Scientist: This site on a Sphingomonas head-tail adaptor protein mixes nonpolar side chains with charged ones and exposed backbone. How does an antibody Fv cover the first while satisfying the rest?

The target is: MSGAGLAGLLRERVTVSRGDPVRDAQGGVSAVFAPVGTVWAGCVPDGERRWRIAMRPCDVAVGDRIERVAMQLRVVRVLADPRMPDRITLFAEEEP

The starting design is: VH: EVQLVESGGGLVQPGGSLRLSCAASGFTFSSKFMNWVRQAPGKGLEWVGFIRSKSQGDTTEYSTSVKGRFTISRDNSKNTLYLQMNSLRAEDTAVYYCARTHFGRGMEFWGQGTLVTVSS VL: DIQMTQSPSSLSASVGDRVTITCRASSSIDDLHWYQQKPGKAPKLLIYDVDELESGVPSRFSGSGSGTDYTLTISSLQPEDFATYYCQQDESVIQTFGQGTKLEIK

Backbone model:
């Protein structure tokens, strides 16, 4: 059976970026982000400055950045529900 | 520098078992989905299954042709992917490749394959 | 399972020709990849997500399509392009390849 129902829900193209921790000269740690891929997503609000994002299975991870046209989000949780193996759900927060 | 090297292929009788290994290097193995794909002699590619990343629970999915007979697993401490094949049949004769998926972008890196021959 | 049917099964062409290979899905998809395989070698990813060239792939390769109908085009064949080409869907969790298209030198 096709994933046609899920495809109709994934209407937005988003860019996923991933950072590596980098220690600066003062011992502080920051991340340098670079794009890792572009995917179809369904993004819906899930509270104040919080979003729920549906995607097909892919190797997105906590801490990845989701870049939308006018906003950036940080992935704070990835749910791979075994009852729905054709998708993953991300929980993400808006970044300033 | 990404390298995938399969091993463990050989001749096996119908009904037998065999375990294939795929040694991975040059990337963070535990963070990637990994696939097995096979190709019978003179035939096309057939997806066997995949295993999800560690952060998504190392869960597996299989093609209908092998489900219940084959088991994909990984040992992230050894950067090694496995394919346990049980109840082998003549139609399982193929070159078996391991391949890395990156971000739903298809299988961007492949090993060179290992031949499994199922014959009496 | 989503069945992928490629056309033609084989094709003879000359260096410099424009070649189009098609792939039809049994139901609507939006994730499709193309691979090249030369004899005795592992497949090589050419195009992902319908129309995105993998790093290092020459610009003479292009992909297009939507819904159930997808194409791979090689705008000006080179000697190294003679190979077998496969499409692959990963729309469903169970992934499937087309049966392949063998491109031979005329």
């Amino acid at each position: 059976m096709s994933g046609a129902g899920l495809a109709g829900l994934l209407r937005e193209r988003v860019t996923v970026s991933r950072g590596d921790p980098v220690r600066d000269a003062q011992g502080g740690v920051s991340a340098v982000f670079a794009p890792v891929g572009t995917v179809w997503a369904g993004c819906v609000p899930d509270g104040e400055r919080r979003w729920r994002i549906a995607m097909r299975p892919c190797d997105v991870a906590v801490g990845d950045r989701i870049e939308r046209v006018a906003m950036q989000l940080r992935v704070v949780r990835v749910l791979a529900d075994p009852r729905m193996p054709d998708r993953i759900t991300l929980f993400a927060e808006e970044e300033p | 520098e990404v390298q995938l090297v399969e091993s463990g292929g050989g001749l096996v009788q119908p009904g037998g078992s065999l375990r294939l290994s795929c040694a991975a290097s040059g990337f963070t193995f535990s963070s990637k989905f990994m696939n097995w794909v096979r190709q019978a002699p003179g035939k096309g590619l057939e997806w066997v299954g995949f295993i999800r990343s560690k952060s998504q629970g190392d869960t597996t999915e299989y093609s209908t042709s092998v489900k219940g007979r084959f088991t994909i697993s990984r040992d992230n401490s050894k950067n090694t992917l496995y394919l346990q094949m049980n109840s082998l049949r003549a139609e399982d004769t193929a070159v078996y490749y391991c391949a890395r998926t990156h971000f739903g972008r298809g299988m961007e890196f492949w090993g060179q394959g290992t031949l499994v021959t199922v014959s009496s | 399972d989503i069945q992928m049917t490629q056309s033609p099964s084989s094709l003879s062409a000359s260096v410099g020709d424009r070649v189009t290979i098609t792939c039809r899905a049994s139901s609507s998809i939006d994730d499709l990849h193309w691979y090249q395989q030369k004899p005795g070698k592992a497949p090589k990813l050419l195009i992902y997500d319908v129309d995105e060239l993998e790093s290092g792939v020459p610009s003479r390769f292009s992909g297009s399509g939507s819904g159930t109908d997808y194409t791979l085009t090689i705008s000006s064949l080179q000697p190294e392009d003679f190979a077998t080409y496969y499409c692959q869907q990963d729309e469903s969790v169970i992934q499937t390849f087309g049966q392949g298209t063998k491109l031979e030198i005329k």

Colleague: Every structure and binding verdict here is computed rather than measured. Numbering is sequential along each chain; binder residues are marked heavy or light, and the rest are the target's.

Scientist: Heavy F33 in CDR-H1 rests on P57, C58 and D59, and heavy G104 in CDR-H3 grazes C58. Would ordering heavy F33R+G104F give me a better binder?

Colleague: No, a far worse one is predicted, with no reliable pose. Added charge or crowding could be responsible. The start remains the running best.

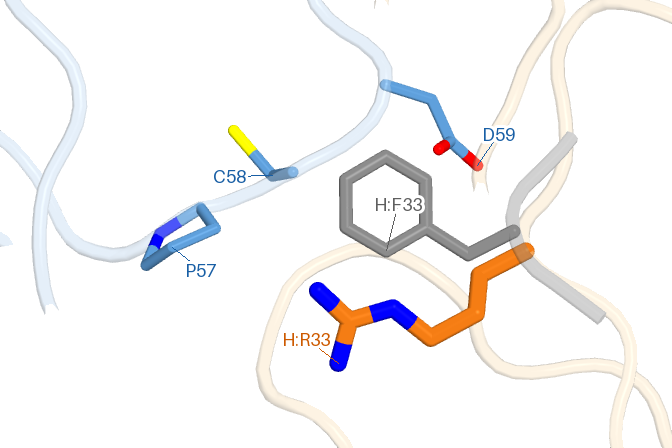
Heavy F33R beside P57, C58 and D59, with the old side chain gray, the new one orange and target residues blue. Only one of the repeated predictions is pictured each time, with dashes for its possible hydrogen bonds; some don't hold up in repeat predictions, and the text doesn't count them.

Scientist: Heavy R105 in CDR-H3 hydrogen-bonds to the V36 backbone, and light V93 in CDR-L3 touches P85. Would you expect heavy R105W + light V93F to destabilise the complex?

Colleague: Yes, it is predicted to be destabilised. Its placement becomes uncertain, perhaps because one or both rings are too bulky.

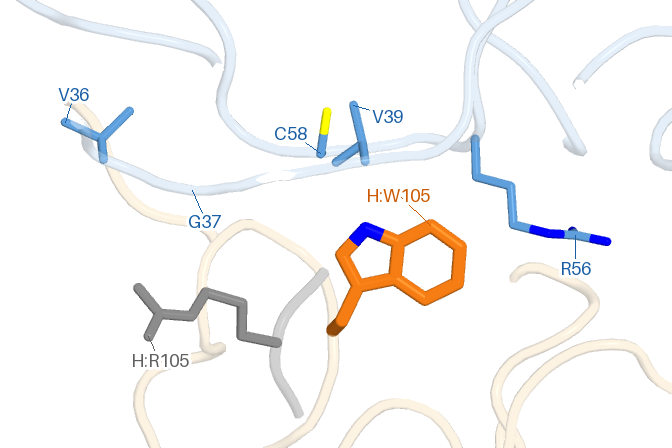
Heavy R105W near V36, G37 and V39.

Scientist: Light D30 in CDR-L1 forms a salt bridge with R56, while light S92 in CDR-L3 has no steady contact. How should light D30T+S92H rank against the running best?

Colleague: About level in predicted binding, so it is not kept. Light T30 hydrogen-bonds to R56, which may substitute for the salt bridge, and light H92 finds no lasting partner.

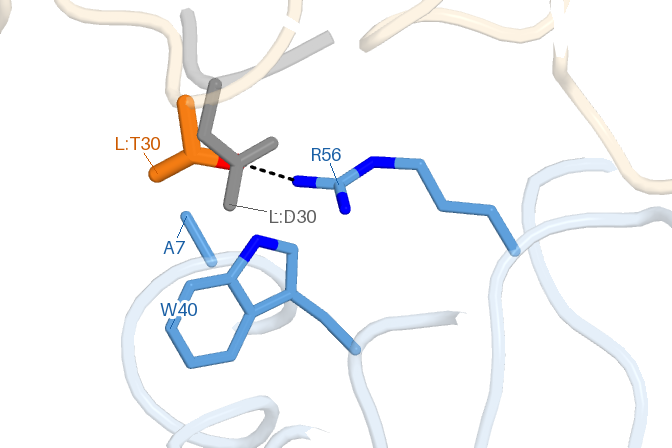
Light D30T with A7, W40 and R56.

Scientist: Heavy S55 in CDR-H2 brushes V60. Heavy F103 in CDR-H3 lies against V16, V36, G37, V39, C58, D59 and V60, its backbone hydrogen-bonding to D59. How does binding shift, if at all, with heavy S55G+F103Y?

Colleague: Predicted binding hardly shifts, and the start stays. Heavy G55 has no steady contact. Heavy Y103 adds hydrogen bonds to R18 and D64 but leaves G37, V39 and C58, so polar gains may offset lost packing.

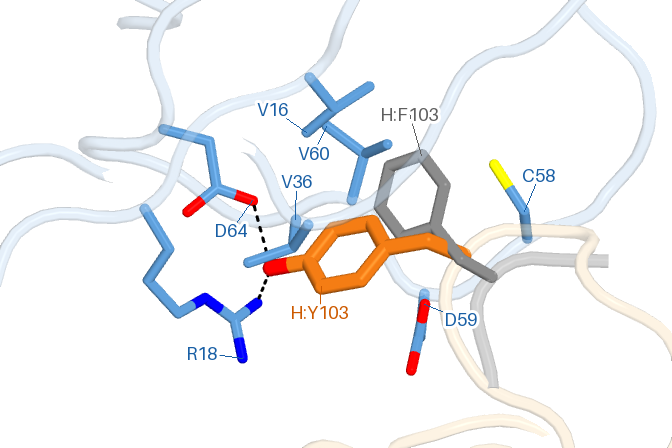
Heavy F103Y among V16, R18, V60 and D64.

Scientist: Does heavy F103E, replacing that ring among the valines with an acid, improve binding, or is it a liability?

Colleague: It's a severe predicted liability, leaving no dependable pose. A carboxylate probably pays heavily to shed water in this nonpolar patch, especially beside D59.

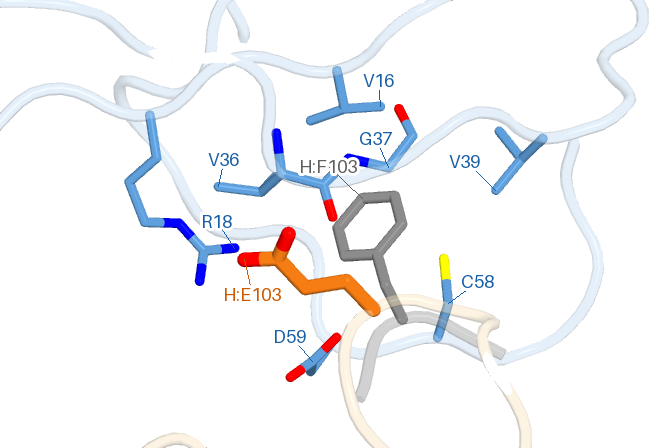
Heavy F103E laid onto the earlier design's pose, near V16, V36 and D59.

Scientist: Heavy Q56 in CDR-H2 hydrogen-bonds to the backbone of C58 and V60 and leans on V78. Would ordering heavy Q56T give me a better binder?

Colleague: No, the prediction is a much worse binder with no settled placement. Threonine is polar too, but probably too short to reach that backbone.

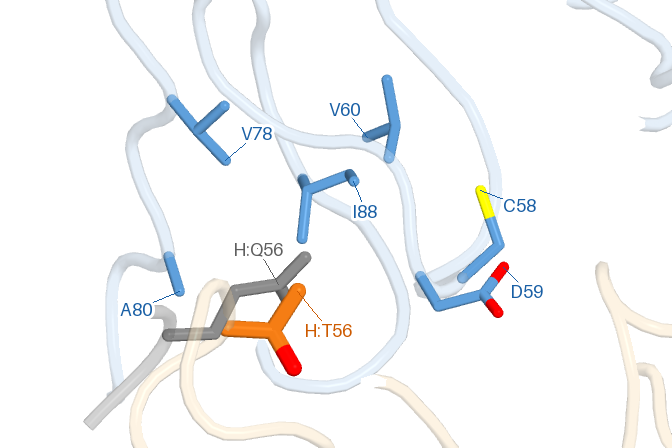
Heavy Q56T near C58, V60 and V78.

Scientist: Would you expect heavy Q56W, putting a large ring at those same backbone contacts, to destabilise the complex?

Colleague: Yes, strongly, by the predictions, and no trustworthy pose emerges. Taken with threonine, this suggests the site needs glutamine's slender reach and an amide that both donates and accepts hydrogen bonds.

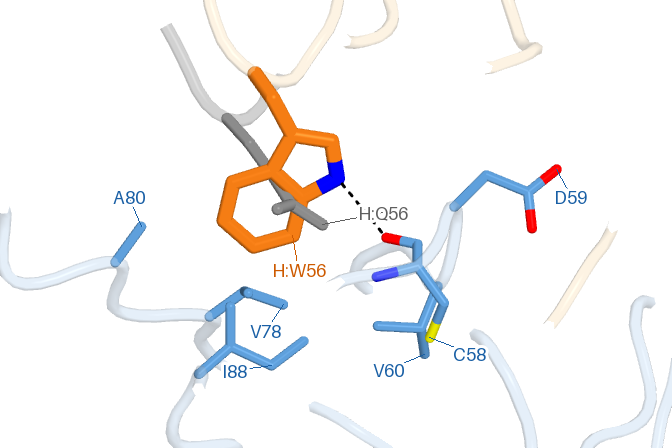
Heavy Q56W near C58, V60, V78 and A80.

Scientist: Heavy F103 touches acidic D59 as well as the valines. How should heavy F103K rank against the running best?

Colleague: Far below it in predicted binding, without a convincing pose. Both charges fare badly here, so the patch's nonpolar character probably outweighs any pairing with D59.

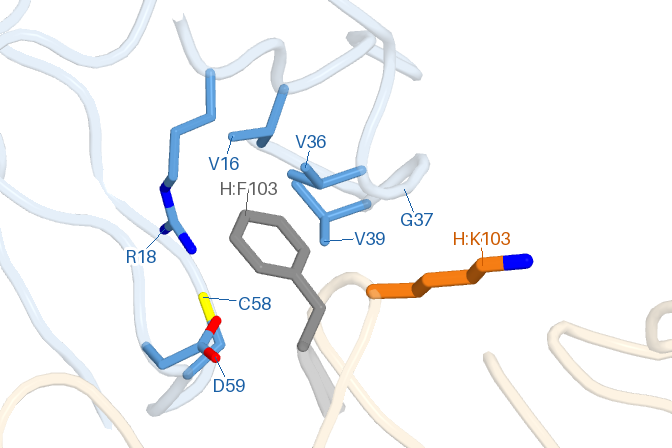
Heavy F103K beside V16, V36 and D59.

Scientist: Light D30 and light D31 in CDR-L1 both form salt bridges with R56. Can you tell me how binding shifts with light D30V+D31Y?

Colleague: It is expected to stay about the same, so the start stands. Both new residues touch W40, and light Y31 also bonds to its backbone and lies against R56. R56 swaps its salt bridge from light E91 to light D90. New packing plausibly balances the lost charge pairs.

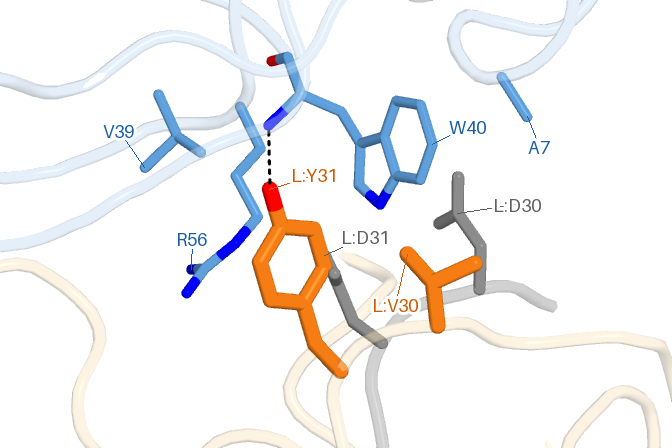
Light D30V+D31Y with W40 and R56.

Scientist: In CDR-H3, heavy T101 grazes D59, while heavy H102 touches V36 and bonds to its backbone. Does heavy T101P+H102E improve binding, or is it a liability?

Colleague: It improves predicted binding and becomes the running best. Heavy P101 has no steady contact, heavy E102 only brushes V36, and heavy F103 loses its backbone bond to D59, though heavy Q56 gains contact with A80. These contacts don't explain the gain. Proline might preshape the loop, but neither change is tried alone.

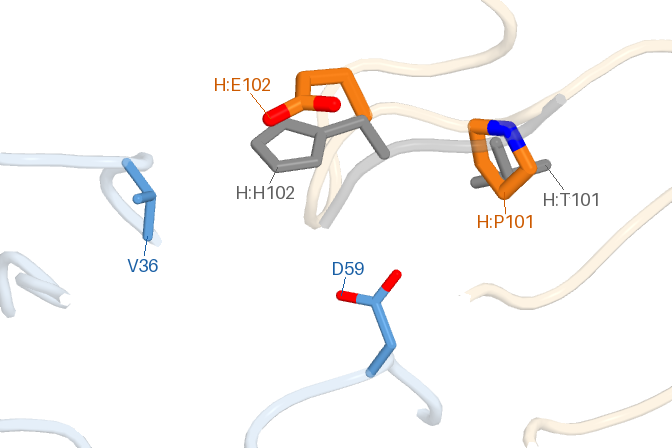
Heavy T101P+H102E near V36 and D59.

Scientist: Heavy F33 still covers P57, C58 and D59, and heavy F103 the valine patch. Would ordering heavy F33I+F103G give me a better binder than I have now?

Colleague: No, a far worse one is expected, and its pose is unresolved. Glycine presumably leaves the patch uncovered, although losing the other ring may also matter.

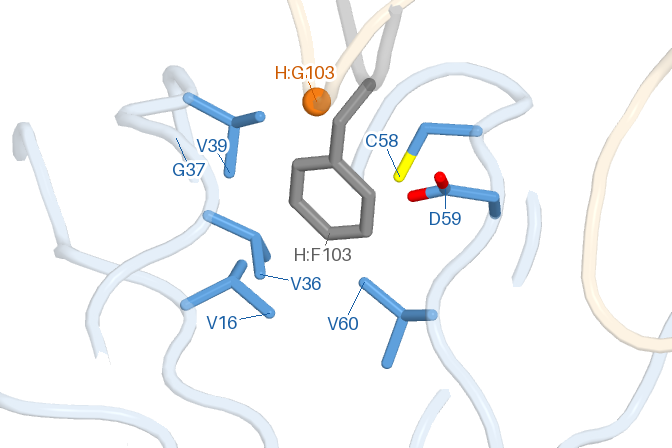
Heavy F103G with V16, V36, V39 and V60.

Scientist: With heavy F103 on that patch and light E52 in CDR-L2 lacking a steady partner, would you expect heavy F103L + light E52K to destabilise the complex?

Colleague: No, it is predicted to be greatly stabilised, and both changes carry forward. Heavy L103 nestles against V16, G37, V39, C58 and V60, and light V93 gains contact with D86. Light K52 sits near R13, a like charge offering no obvious help. Leucine may fit better than the ring, but the credit belongs to the pair.

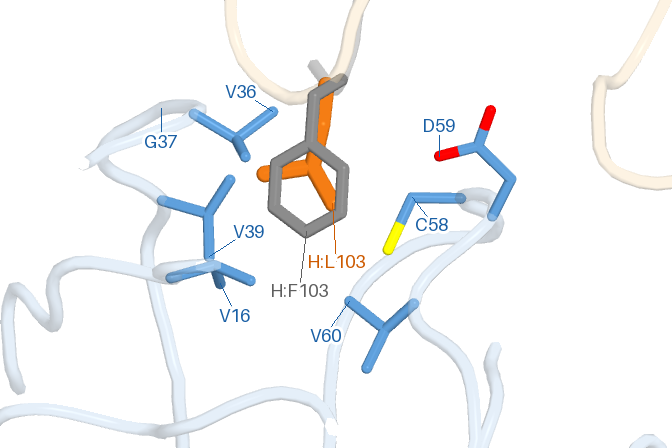
Heavy F103L among V16, V39, C58 and V60.

Scientist: Heavy R105 now just skims V36, while light D30 lies against W40 and bonds to it through its own backbone. How should heavy R105F + light D30E rank?

Colleague: Below the running best, as modelled. Heavy F105 grazes P57, and light E30 keeps the W40 packing without the hydrogen bond. Polar contacts appear elsewhere, including light D31 with R13, but heavy K32 loses its salt bridge to D59, heavy L103 leaves V60 and light V93 leaves P85. Those losses may outweigh the gains.

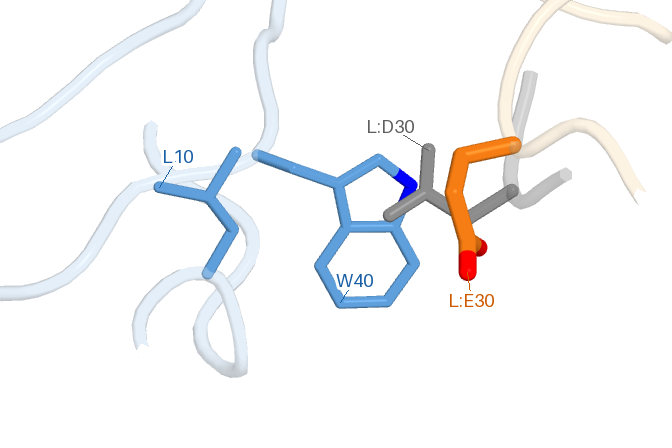
Light D30E beside L10 and W40.

Scientist: Heavy R52 in CDR-H2 hydrogen-bonds to the P85 backbone. How does binding shift, if at all, with heavy R52G?

Colleague: Predicted binding shifts sharply downward, with no clear pose. Glycine cannot reach P85 and may also loosen the binder's loop.

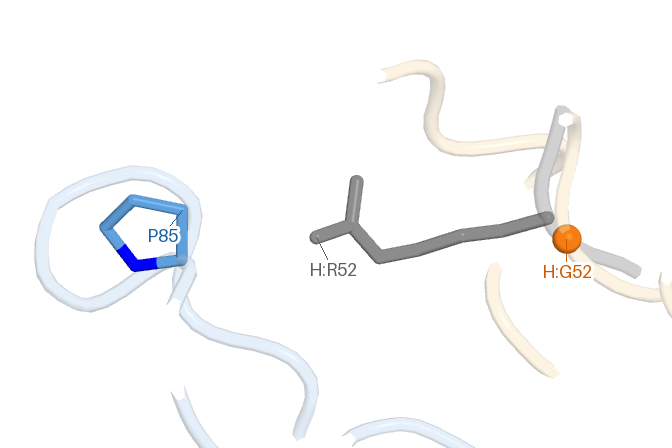
Heavy R52G near P85.

Scientist: Heavy L103 contacts V16, G37, V39, C58 and V60. Does heavy L103I improve binding, or is it a liability?

Colleague: It improves computed binding and becomes the running best. Heavy I103 keeps V16, C58 and V60, trading G37 and V39 for V36. Heavy E102 also settles against V36, while D59 gains packing from heavy K32 and a backbone hydrogen bond from heavy F33. The side chains are the same size, so branching nearer the backbone probably seats the loops better.

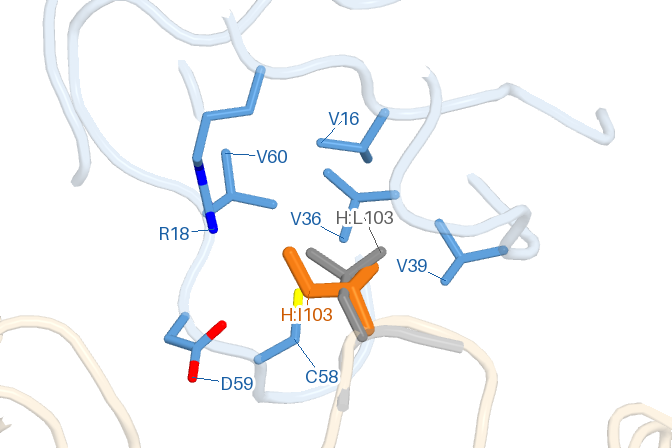
Heavy L103I among V16, V36, C58 and V60.

Scientist: Heavy R52 still bonds to the P85 backbone, and light D30 still meets W40. Would ordering heavy R52G + light D30R give me a better binder?

Colleague: No, a worse one is predicted. Light R30 touches W40 and bonds to the L10 backbone, but heavy G52 has no steady contact. Heavy K32 loses its packing and salt bridge with D59, and heavy E102 its packing on V36. Removing heavy R52 probably contributes, given its earlier result alone.

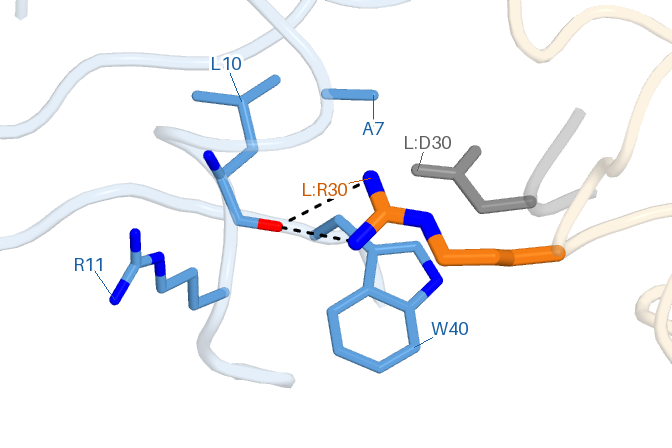
Light D30R near L10, R11 and W40.

Scientist: Which design comes out best overall?

Colleague: The one carrying heavy T101P+H102E+F103I and light E52K. It is predicted to bind far better than the start, with a confidently modelled interface.

Its sequence is: VH: EVQLVESGGGLVQPGGSLRLSCAASGFTFSSKFMNWVRQAPGKGLEWVGFIRSKSQGDTTEYSTSVKGRFTISRDNSKNTLYLQMNSLRAEDTAVYYCARPEIGRGMEFWGQGTLVTVSS VL: DIQMTQSPSSLSASVGDRVTITCRASSSIDDLHWYQQKPGKAPKLLIYDVDKLESGVPSRFSGSGSGTDYTLTISSLQPEDFATYYCQQDESVIQTFGQGTKLEIK

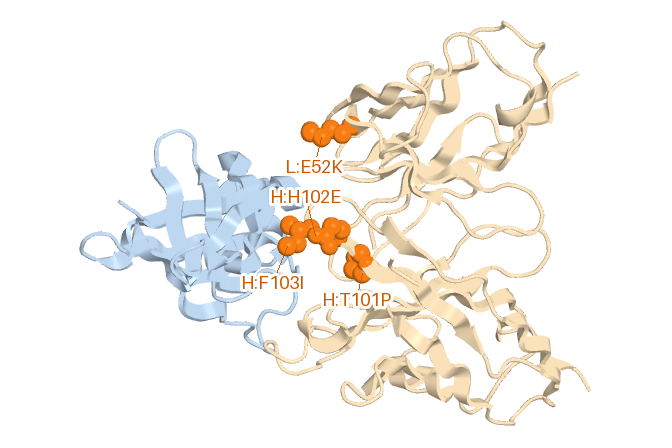
The whole final complex, target pale blue and binder pale orange, with side chains that differ from the start as orange spheres.

Scientist: What does this target want from a binder?

Colleague: The predictions favor a branched nonpolar side chain at heavy 103, preferably isoleucine, against V16, V36, C58 and V60. Around it, they favor keeping the heavy F33 ring on P57 to D59, heavy K32 paired with D59, and the long hydrogen-bonding side chains of heavy Q56 and heavy R52 on target backbone. Heavy P101, heavy E102 and light K52 belong to favored pairs, though their individual worth is unknown.

Light D49 and light E91 supply acids for R13 and R56, while light 30 and 31 appear more tolerant, accepting packing on W40 in place of salt bridges. The predictions argue against charge at heavy 103, a short or bulky replacement at heavy 56, and glycine at heavy 52. On paired changes alone, they also discourage glycine at heavy 103 and aromatic rings at heavy 104 or 105.